Researcher: What surface of the target does the binder cover?

Modeller: The target is an actinomycete protein of the glyoxalase/bleomycin resistance protein/dioxygenase family. A 93-residue helical minibinder lies across one of its helices and the adjoining loops, a largely nonpolar patch with charged residues around the rim. Every structure and binding outcome here is a computed prediction, with no measurement behind it.

Researcher: The target sequence is MPELPEKAAGSAGVVSHIGLCVSDYERSLRFYTEGLGFEVAEGYDIGSSLAGLAEVEPPVRCRSQMIVKGHTKLELLGWKTPTAEGSALTTRAQIGFTHLSVYVDDLAATEALLVSLGATPIERTRTRVPMPDGAMDVLFLADPDGIRVELVQVTREPGVQ

The starting binder, our first template, is SRLRDEIERAIREFLDLLKREGFPDQVQAAVRRLAESLRRSGGRSLRRSLRVFARILRNLGRELGRRSRRAARRAFSRRARRFARLARRARRR

Structure prediction before any mutation:
């Protein structure tokens, strides 16, 4: 039996995960796994015994699904009871978590794939940012719930074809 | 090349299908941008792009199935298989 790592989660101020509440669990799971390359990790069905932790009144039915890409872990929260309410942030200068940013190898391919999974590109944000030895191409999309995802492609080329 | 010509025809037919099925302009534009990127690709990069086309077709077909558009979904599935075959041919040296 392997021993626990000497540096256990939470012992050095390591971020465990960032949570996302989504309206359609299966749709969002496909979006983040098939679209952005996250991999399914541990998952739990949260019941009424954790109503206090969840700050809701019983009965409680919620899927908590961890998904991982590299060192980043997201928690997808799929509420069945109570039903998820509200909407993603409506403005950009609104206090709170604003977006997830992901480095990609091929912006056009990732954009098209995410659009086919329910994303909406925010065209005005399509931007090329000069760098000392290349450029960054940046685009924001809204996921199926309006949660902002930023794609960043770094290119080190003397020019384009 | 004959492979490149077949790829271009497959992409054109896909874009025509998207227009006929009434997909939003942003979907069509994203596919057009992928097509432009694919034209600059070779080798493994070309193969990956062709597989992405197949995945996009399957995803959009799933969306049509949710809307009870079974005949349209079958057309997307057929085209997804075409791109998968093209990707396999692109693997050859």
């Amino acid at each position: 039996m392997p021993e626990l790592p000497e540096k256990a989660a939470g012992s050095a101020g390591v971020v465990s995960h960032i949570g996302l509440c989504v309206s359609d669990y299966e749709r969002s799971l496909r979006f983040y796994t098939e679209g952005l390359g996250f991999e399914v990790a541990e998952g739990y069905d949260i019941g009424s015994s954790l109503a206090g932790l969840a700050e809701v009144e019983p009965p409680v039915r919620c899927r908590s699904q961890m998904i991982v890409k590299g060192h980043t872990k997201l928690e997808l929260l799929g509420w069945k009871t109570p039903t998820a309410e509200g909407s993603a942030l409506t403005t950009r200068a609104q206090i709170g978590f604003t977006h997830l940013s992901v480095y990609v190898d091929d912006l056009a391919a990732t954009e098209a794939l995410l659009v086919s999974l329910g994303a909406t590109p925010i065209e005005r944000t399509r931007t090329r940012v000069p760098m000392p030895d290349g450029a960054m191409d940046v685009l924001f999309l809204a996921d199926p719930d309006g949660i902002r995802v930023e794609l960043v492609q770094v290119t080190r080329e003397p020019g384009v074809q | 090349s004959r492979l490149r010509d077949e790829i271009e025809r497959a992409i054109r037919e896909f874009l025509d299908l998207l227009k006929r099925e009434g997909f939003p302009d942003q979907v069509q534009a994203a596919v057009r941008r992928l097509a432009e990127s694919l034209r600059r690709s070779g080798g493994r990069s070309l193969r990956r792009s062709l597989r992405v086309f197949a995945r996009i077709l399957r995803n959009l077909g799933r969306e049509l199935g949710r809307r009870s558009r079974r005949a349209a979904r079958r057309a997307f599935s057929r085209r997804a298989r075409r791109f998968a075959r093209l990707a396999r041919r692109a693997r050859r040296r």

How do they meet?

Modeller: From the binder's second helix, Q26, V27, A30 and L34 cover target P121, V115, A112 and A109, while R33 forms salt bridges with target E111 and E123. From its third helix, V52, R55, I56, N59 and L60 cover target A109, A112, L113, S116 and L117.

Researcher: What does R55L+I56V do in the third helix?

Modeller: Predicted binding is essentially unchanged, so the template stays. L55 gives up arginine's hydrogen bond to the backbone of target E34 and only grazes L113. The shorter V56 keeps target A112 and S116 but loses L113. A new hydrogen bond from binder S37 to target D106 may compensate.

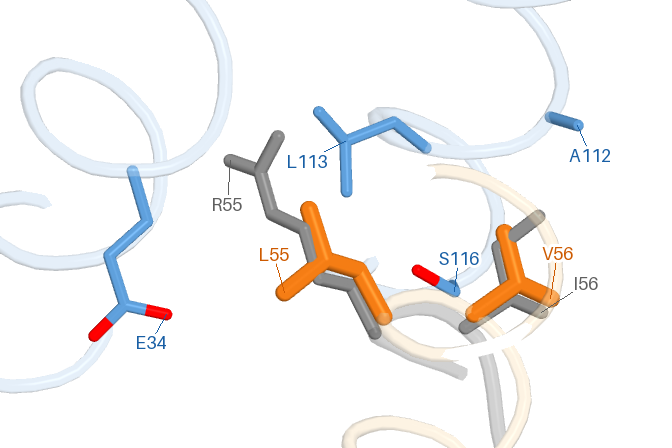
R55L+I56V beside target E34, A112, L113 and S116, with old side chains gray, new ones orange and target residues blue. The close-ups each come from a single predicted structure, whose polar contacts are dashed; the text counts only contacts that most of the models share.

Researcher: And V52W+R62Q, in the same helix?

Modeller: That is a large predicted loss, with no reliable placement of the binder. V52 rests against target A109, where tryptophan may simply be too big. R62 lies near target R30, so glutamine should relieve charge repulsion, but the two effects cannot be separated.

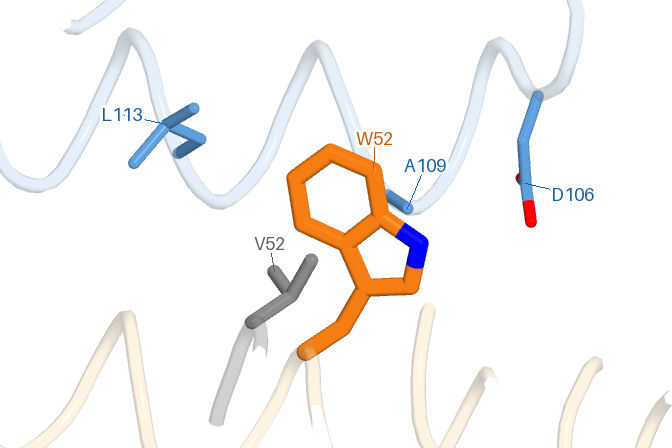
V52W near target D106, A109 and L113.

Researcher: How does N59P+L60N fare?

Modeller: It scores far below the template, and its docking is uncertain. In the template, N59 hydrogen-bonds to target S116 and lies against L117, while L60 also covers S116. Proline probably disrupts the third helix, and asparagine puts a polar group where leucine supplied nonpolar packing.

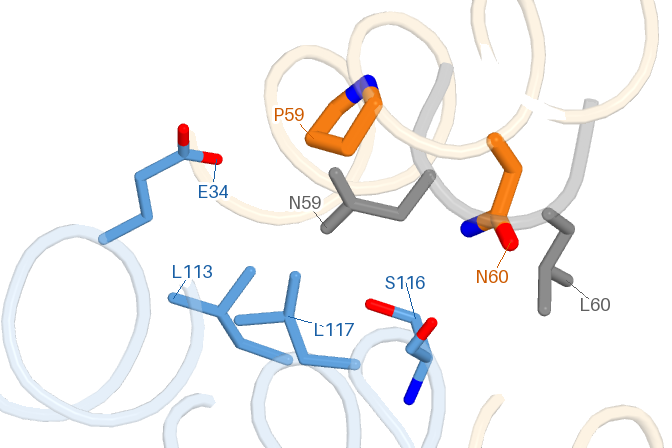
N59P+L60N near target L113, S116 and L117.

Researcher: What about R33K+V52I?

Modeller: The variant is predicted to bind more weakly. I52 meets target A109 just as valine does. K33, however, loses the salt bridges to target E111 and E123 while staying near the positive R126. The likely lesson is that charge alone is insufficient: arginine's longer, forked end reaches partners that lysine misses.

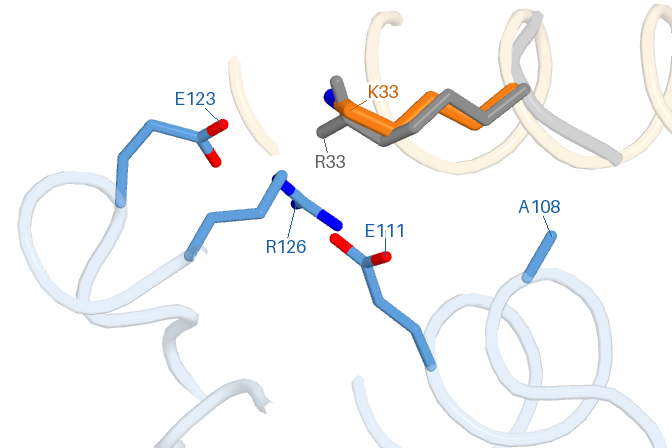
R33K among target E111, E123 and R126.

Researcher: What happens with A30L+S49N?

Modeller: Predicted binding is much weaker, and no dependable complex emerges. Binder A30 sits against target A112 and V115, where there may be no room for leucine. S49, in the third helix, only skims target D106, so crowding at position 30 is the likelier cause, though unproven.

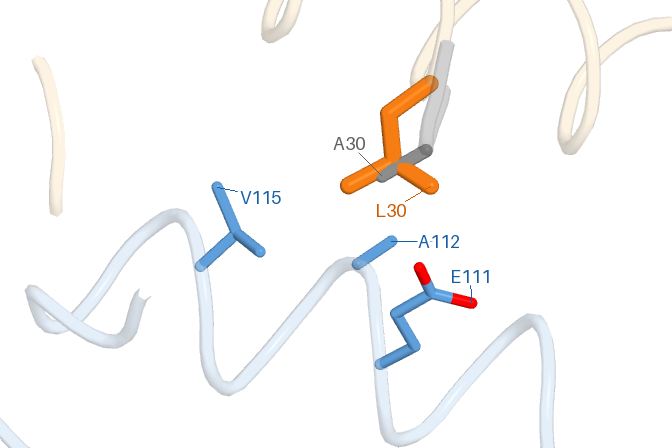
A30L facing target E111, A112 and V115.

Researcher: And S45K+R55M+E63Q, along the third helix?

Modeller: This is a predicted gain and becomes the template. M55 gives up the hydrogen bond to the backbone of target E34 but keeps a flexible, nonpolar chain on L113. Q63 donates a hydrogen bond to the backbone of target S116, whereas glutamate made no lasting contact. K45 comes just within reach of target D106. The credit belongs to the set.

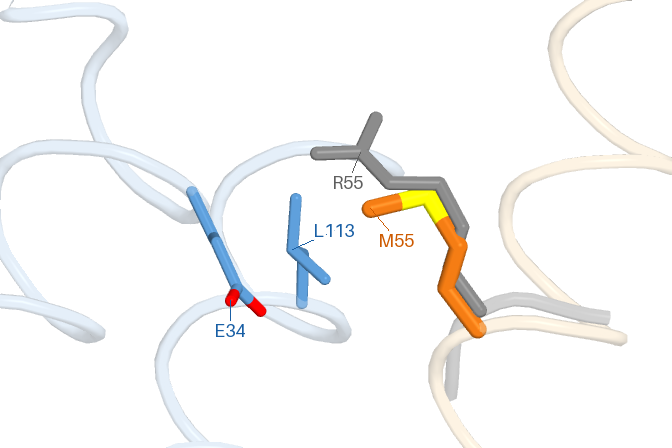
R55M beside target E34 and L113.

Researcher: What does R48H+S49D do on that template?

Modeller: It scores about level, and is not carried forward. H48 brushes target D106 and A109, which arginine did not steadily reach. D49 brings a negative charge close to D106, while binder K45 gains a salt bridge to that same aspartate. Repulsion and attraction may cancel.

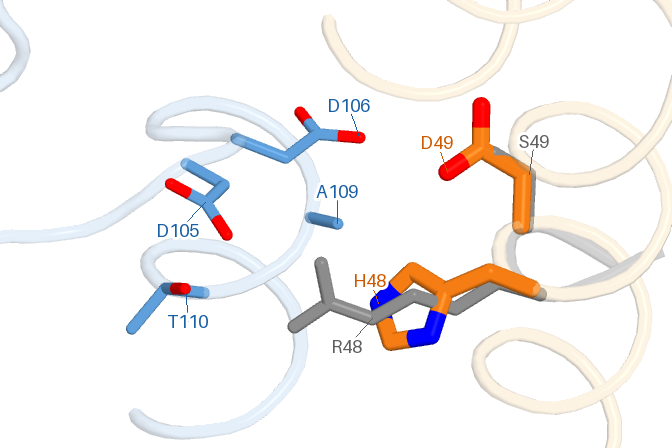
R48H+S49D near target D105, D106 and A109.

Researcher: How about R33H+S37K+K45E?

Modeller: They are predicted to destabilize the complex considerably. H33 touches target A108 but loses arginine's salt bridge to E123 and its contact with R126. E45 loses lysine's light touch on target D106. K37, in the second helix, does form a salt bridge with D106, apparently too little to compensate. As with R33K, removing that arginine accompanies a predicted loss.

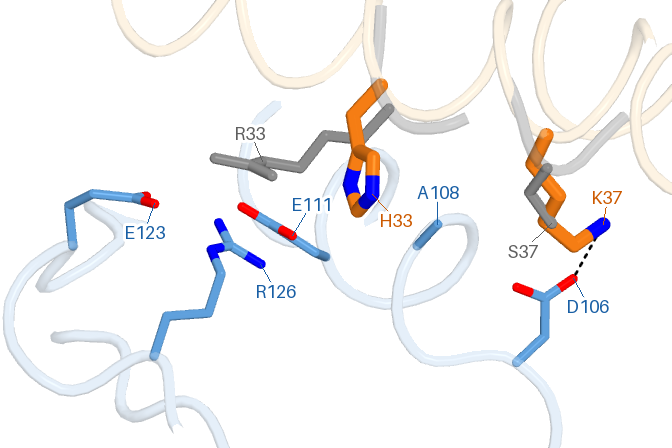
R33H+S37K near target D106, A108, E111, E123 and R126.

Researcher: What comes of N59M+R62M?

Modeller: Predicted binding is far weaker. M59 still lies against target L117 but loses both the packing and the hydrogen bond at S116. M62 removes the like-charge pairing with target R30 and hardly contacts it. Since that relief should help, I suspect the loss of asparagine's polar fit.

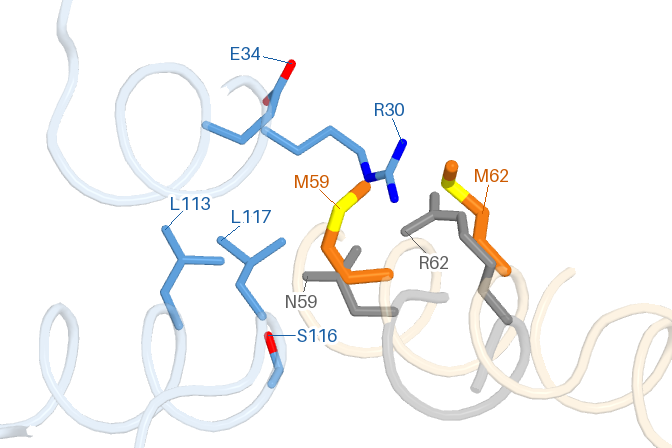
N59M+R62M near target R30, S116 and L117.

Researcher: And R48H+N59R+Q63T?

Modeller: This variant falls far below the template's score. R59 still covers target S116 and L117, but lacks the hydrogen bond and brings positive charge near target R30. The shorter T63 no longer reaches the S116 backbone. H48 makes the same faint contacts as in the neutral R48H+S49D variant, which points toward the other two mutations.

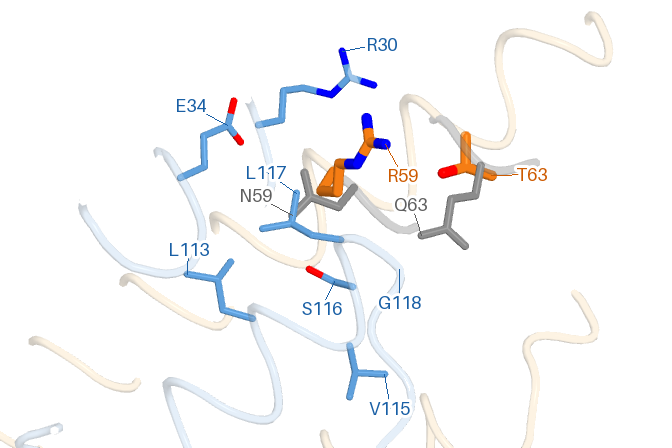
N59R+Q63T near target R30, S116 and L117.

Researcher: What is the effect of S37A+M55V?

Modeller: There is no clear predicted change, and the template stands. A37 loses serine's slight contact with target D106 and stays near A108. V55 only just reaches target L113, where methionine rests against it. Close packing at position 55 therefore seems dispensable.

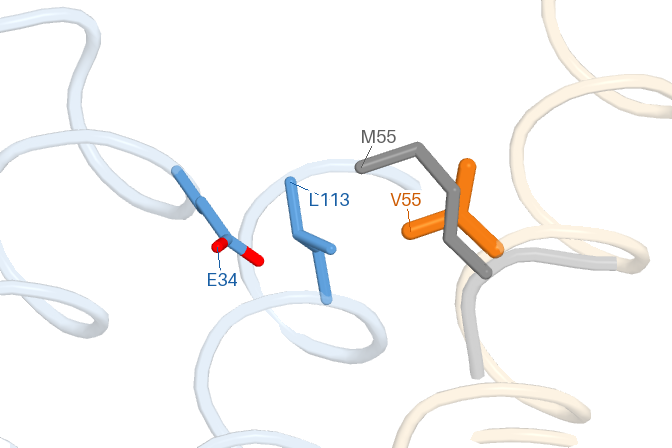
M55V beside target E34 and L113.

Researcher: How does L34F+S41Q compare?

Modeller: It is predicted to bind more tightly, so it is the new template. In the second helix, F34 keeps leucine's contacts with target A109 and A112 and extends to A108. Those small alanines plausibly offer a flat bed for the ring. In the following loop, Q41 hydrogen-bonds to target D106, which serine did not reach. Either or both could be responsible.

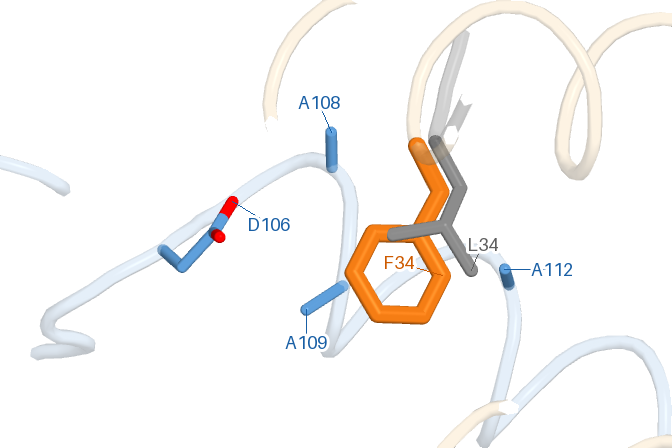
L34F over target A108, A109 and A112, with D106 nearby.

Researcher: And F34W+S49F?

Modeller: The pair brings a large predicted loss. W34 covers the same target alanines as phenylalanine, so its extra bulk adds no partner. F49 loses serine's marginal contact with target D106, and the hydrogen bond from binder Q41 to D106 disappears too. The larger rings may shift this end of the interface.

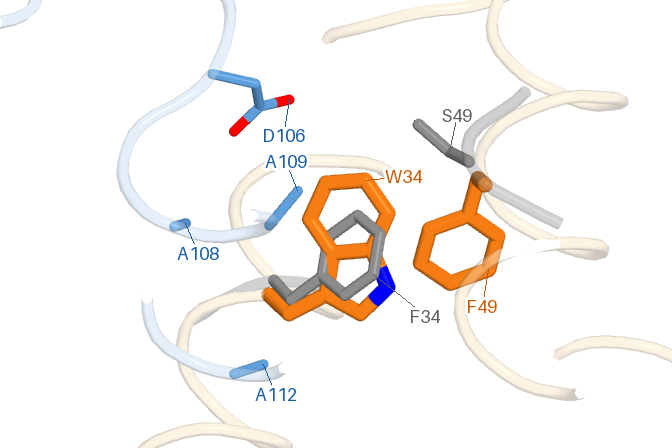
F34W+S49F near target D106, A108, A109 and A112.

Researcher: What about K45Q+Q63L?

Modeller: Predicted binding holds about steady, and we keep the template. Q45 skims target D106, where lysine skimmed both D105 and D106. L63 cannot hydrogen-bond to the backbone of target S116 and only grazes that residue. So neither the charge at 45 nor the bond from 63 looks essential.

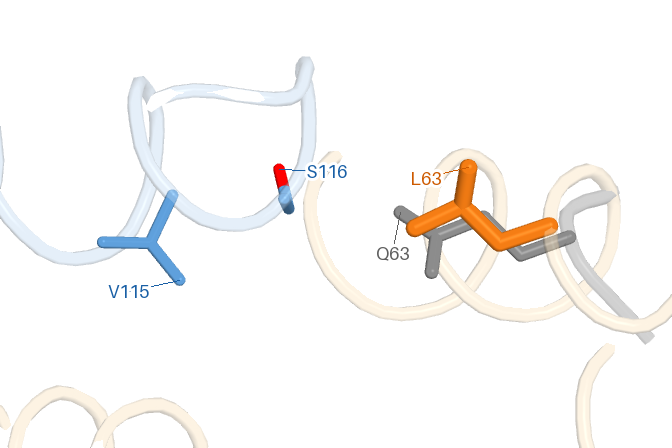
Q63L beside target V115 and S116.

Researcher: How does M55H+Q63E turn out?

Modeller: It scores below the template. H55 keeps target L113 and adds packing and a hydrogen bond with E34, so its contacts do not explain the drop. E63 loses the bond to the S116 backbone, but so did leucine without penalty. A negative charge may be unwelcome near the end of the target helix, although histidine could also contribute.

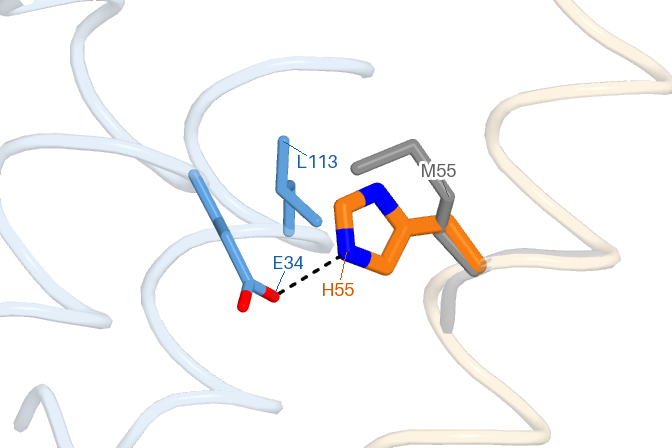
M55H beside target E34 and L113.

Researcher: And Q26Y+R47A?

Modeller: Predicted binding is stronger, and this becomes the template. Q26, in the second helix, only brushed target A119, T120 and P121. Y26 settles against V115, T120 and P121, and aromatic rings often pair well with proline. Position 47, in the third helix, has no lasting target contact before or after, so tyrosine is the likelier contributor, though it is not tried alone.

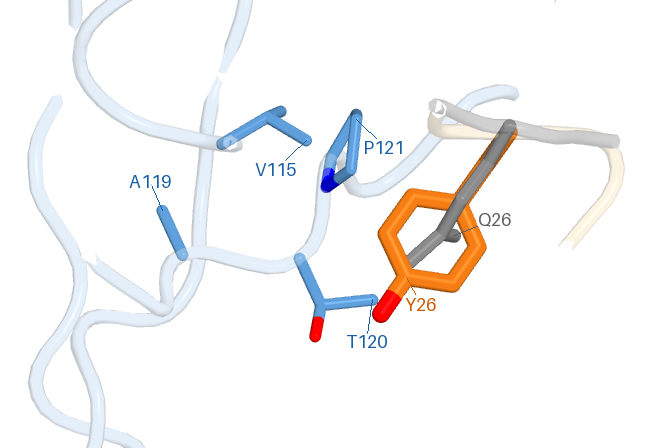
Q26Y near target V115, A119, T120 and P121.

Researcher: What does Y26W+N59F+L60D give?

Modeller: A large predicted loss, with the binder's position unresolved. Tryptophan may overfill tyrosine's place by target P121, F59 cannot make asparagine's hydrogen bond to S116, and D60 puts a charge where leucine covered S116. Any of these could matter.

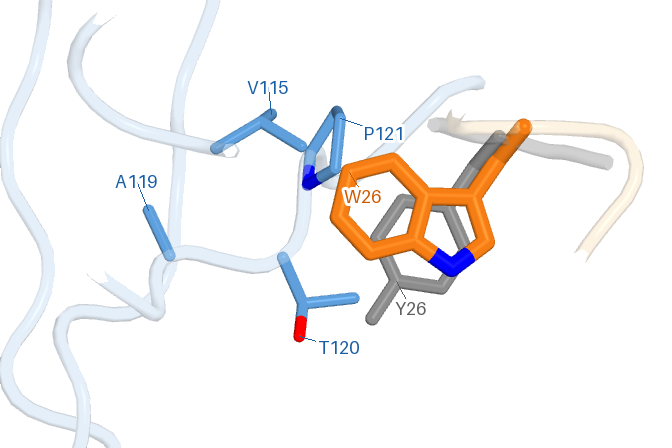
Y26W, with the variant laid onto the earlier design's pose, near target V115, T120 and P121.

Researcher: Which design is best overall?

Modeller: The one carrying Q26Y+L34F+S41Q+S45K+R47A+R55M+E63Q. It scores far above the start, and its interface is predicted with confidence.

Its sequence is SRLRDEIERAIREFLDLLKREGFPDYVQAAVRRFAESLRRQGGRKLARSLRVFAMILRNLGRQLGRRSRRAARRAFSRRARRFARLARRARRR

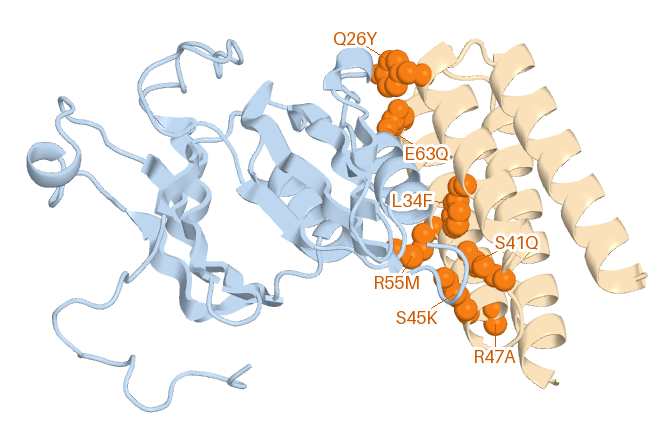
The whole final complex, with the target pale blue, the binder pale orange and side chains that differ from the start as orange spheres.

Researcher: So what does this target want from a binder?

Modeller: The predictions favor a nonpolar center fitted to the target helix, with binder V27, a small A30, V52, I56 and L60. They favor medium-sized aromatic rings at either side: Y26 on target V115 and P121, and F34 on A108, A109 and A112. The preferred polar partners are R33 for target E111 and E123, N59 for S116, and probably Q41 for D106. Positions 45, 55 and 63 are more forgiving, with uncharged residues favored at 55 and 63.

They disfavor replacing R33, N59 or L60, enlarging A30, placing tryptophan at 26, 34 or 52, and putting proline in the third helix. Because the mutations come in groups, each single-position preference remains an inference.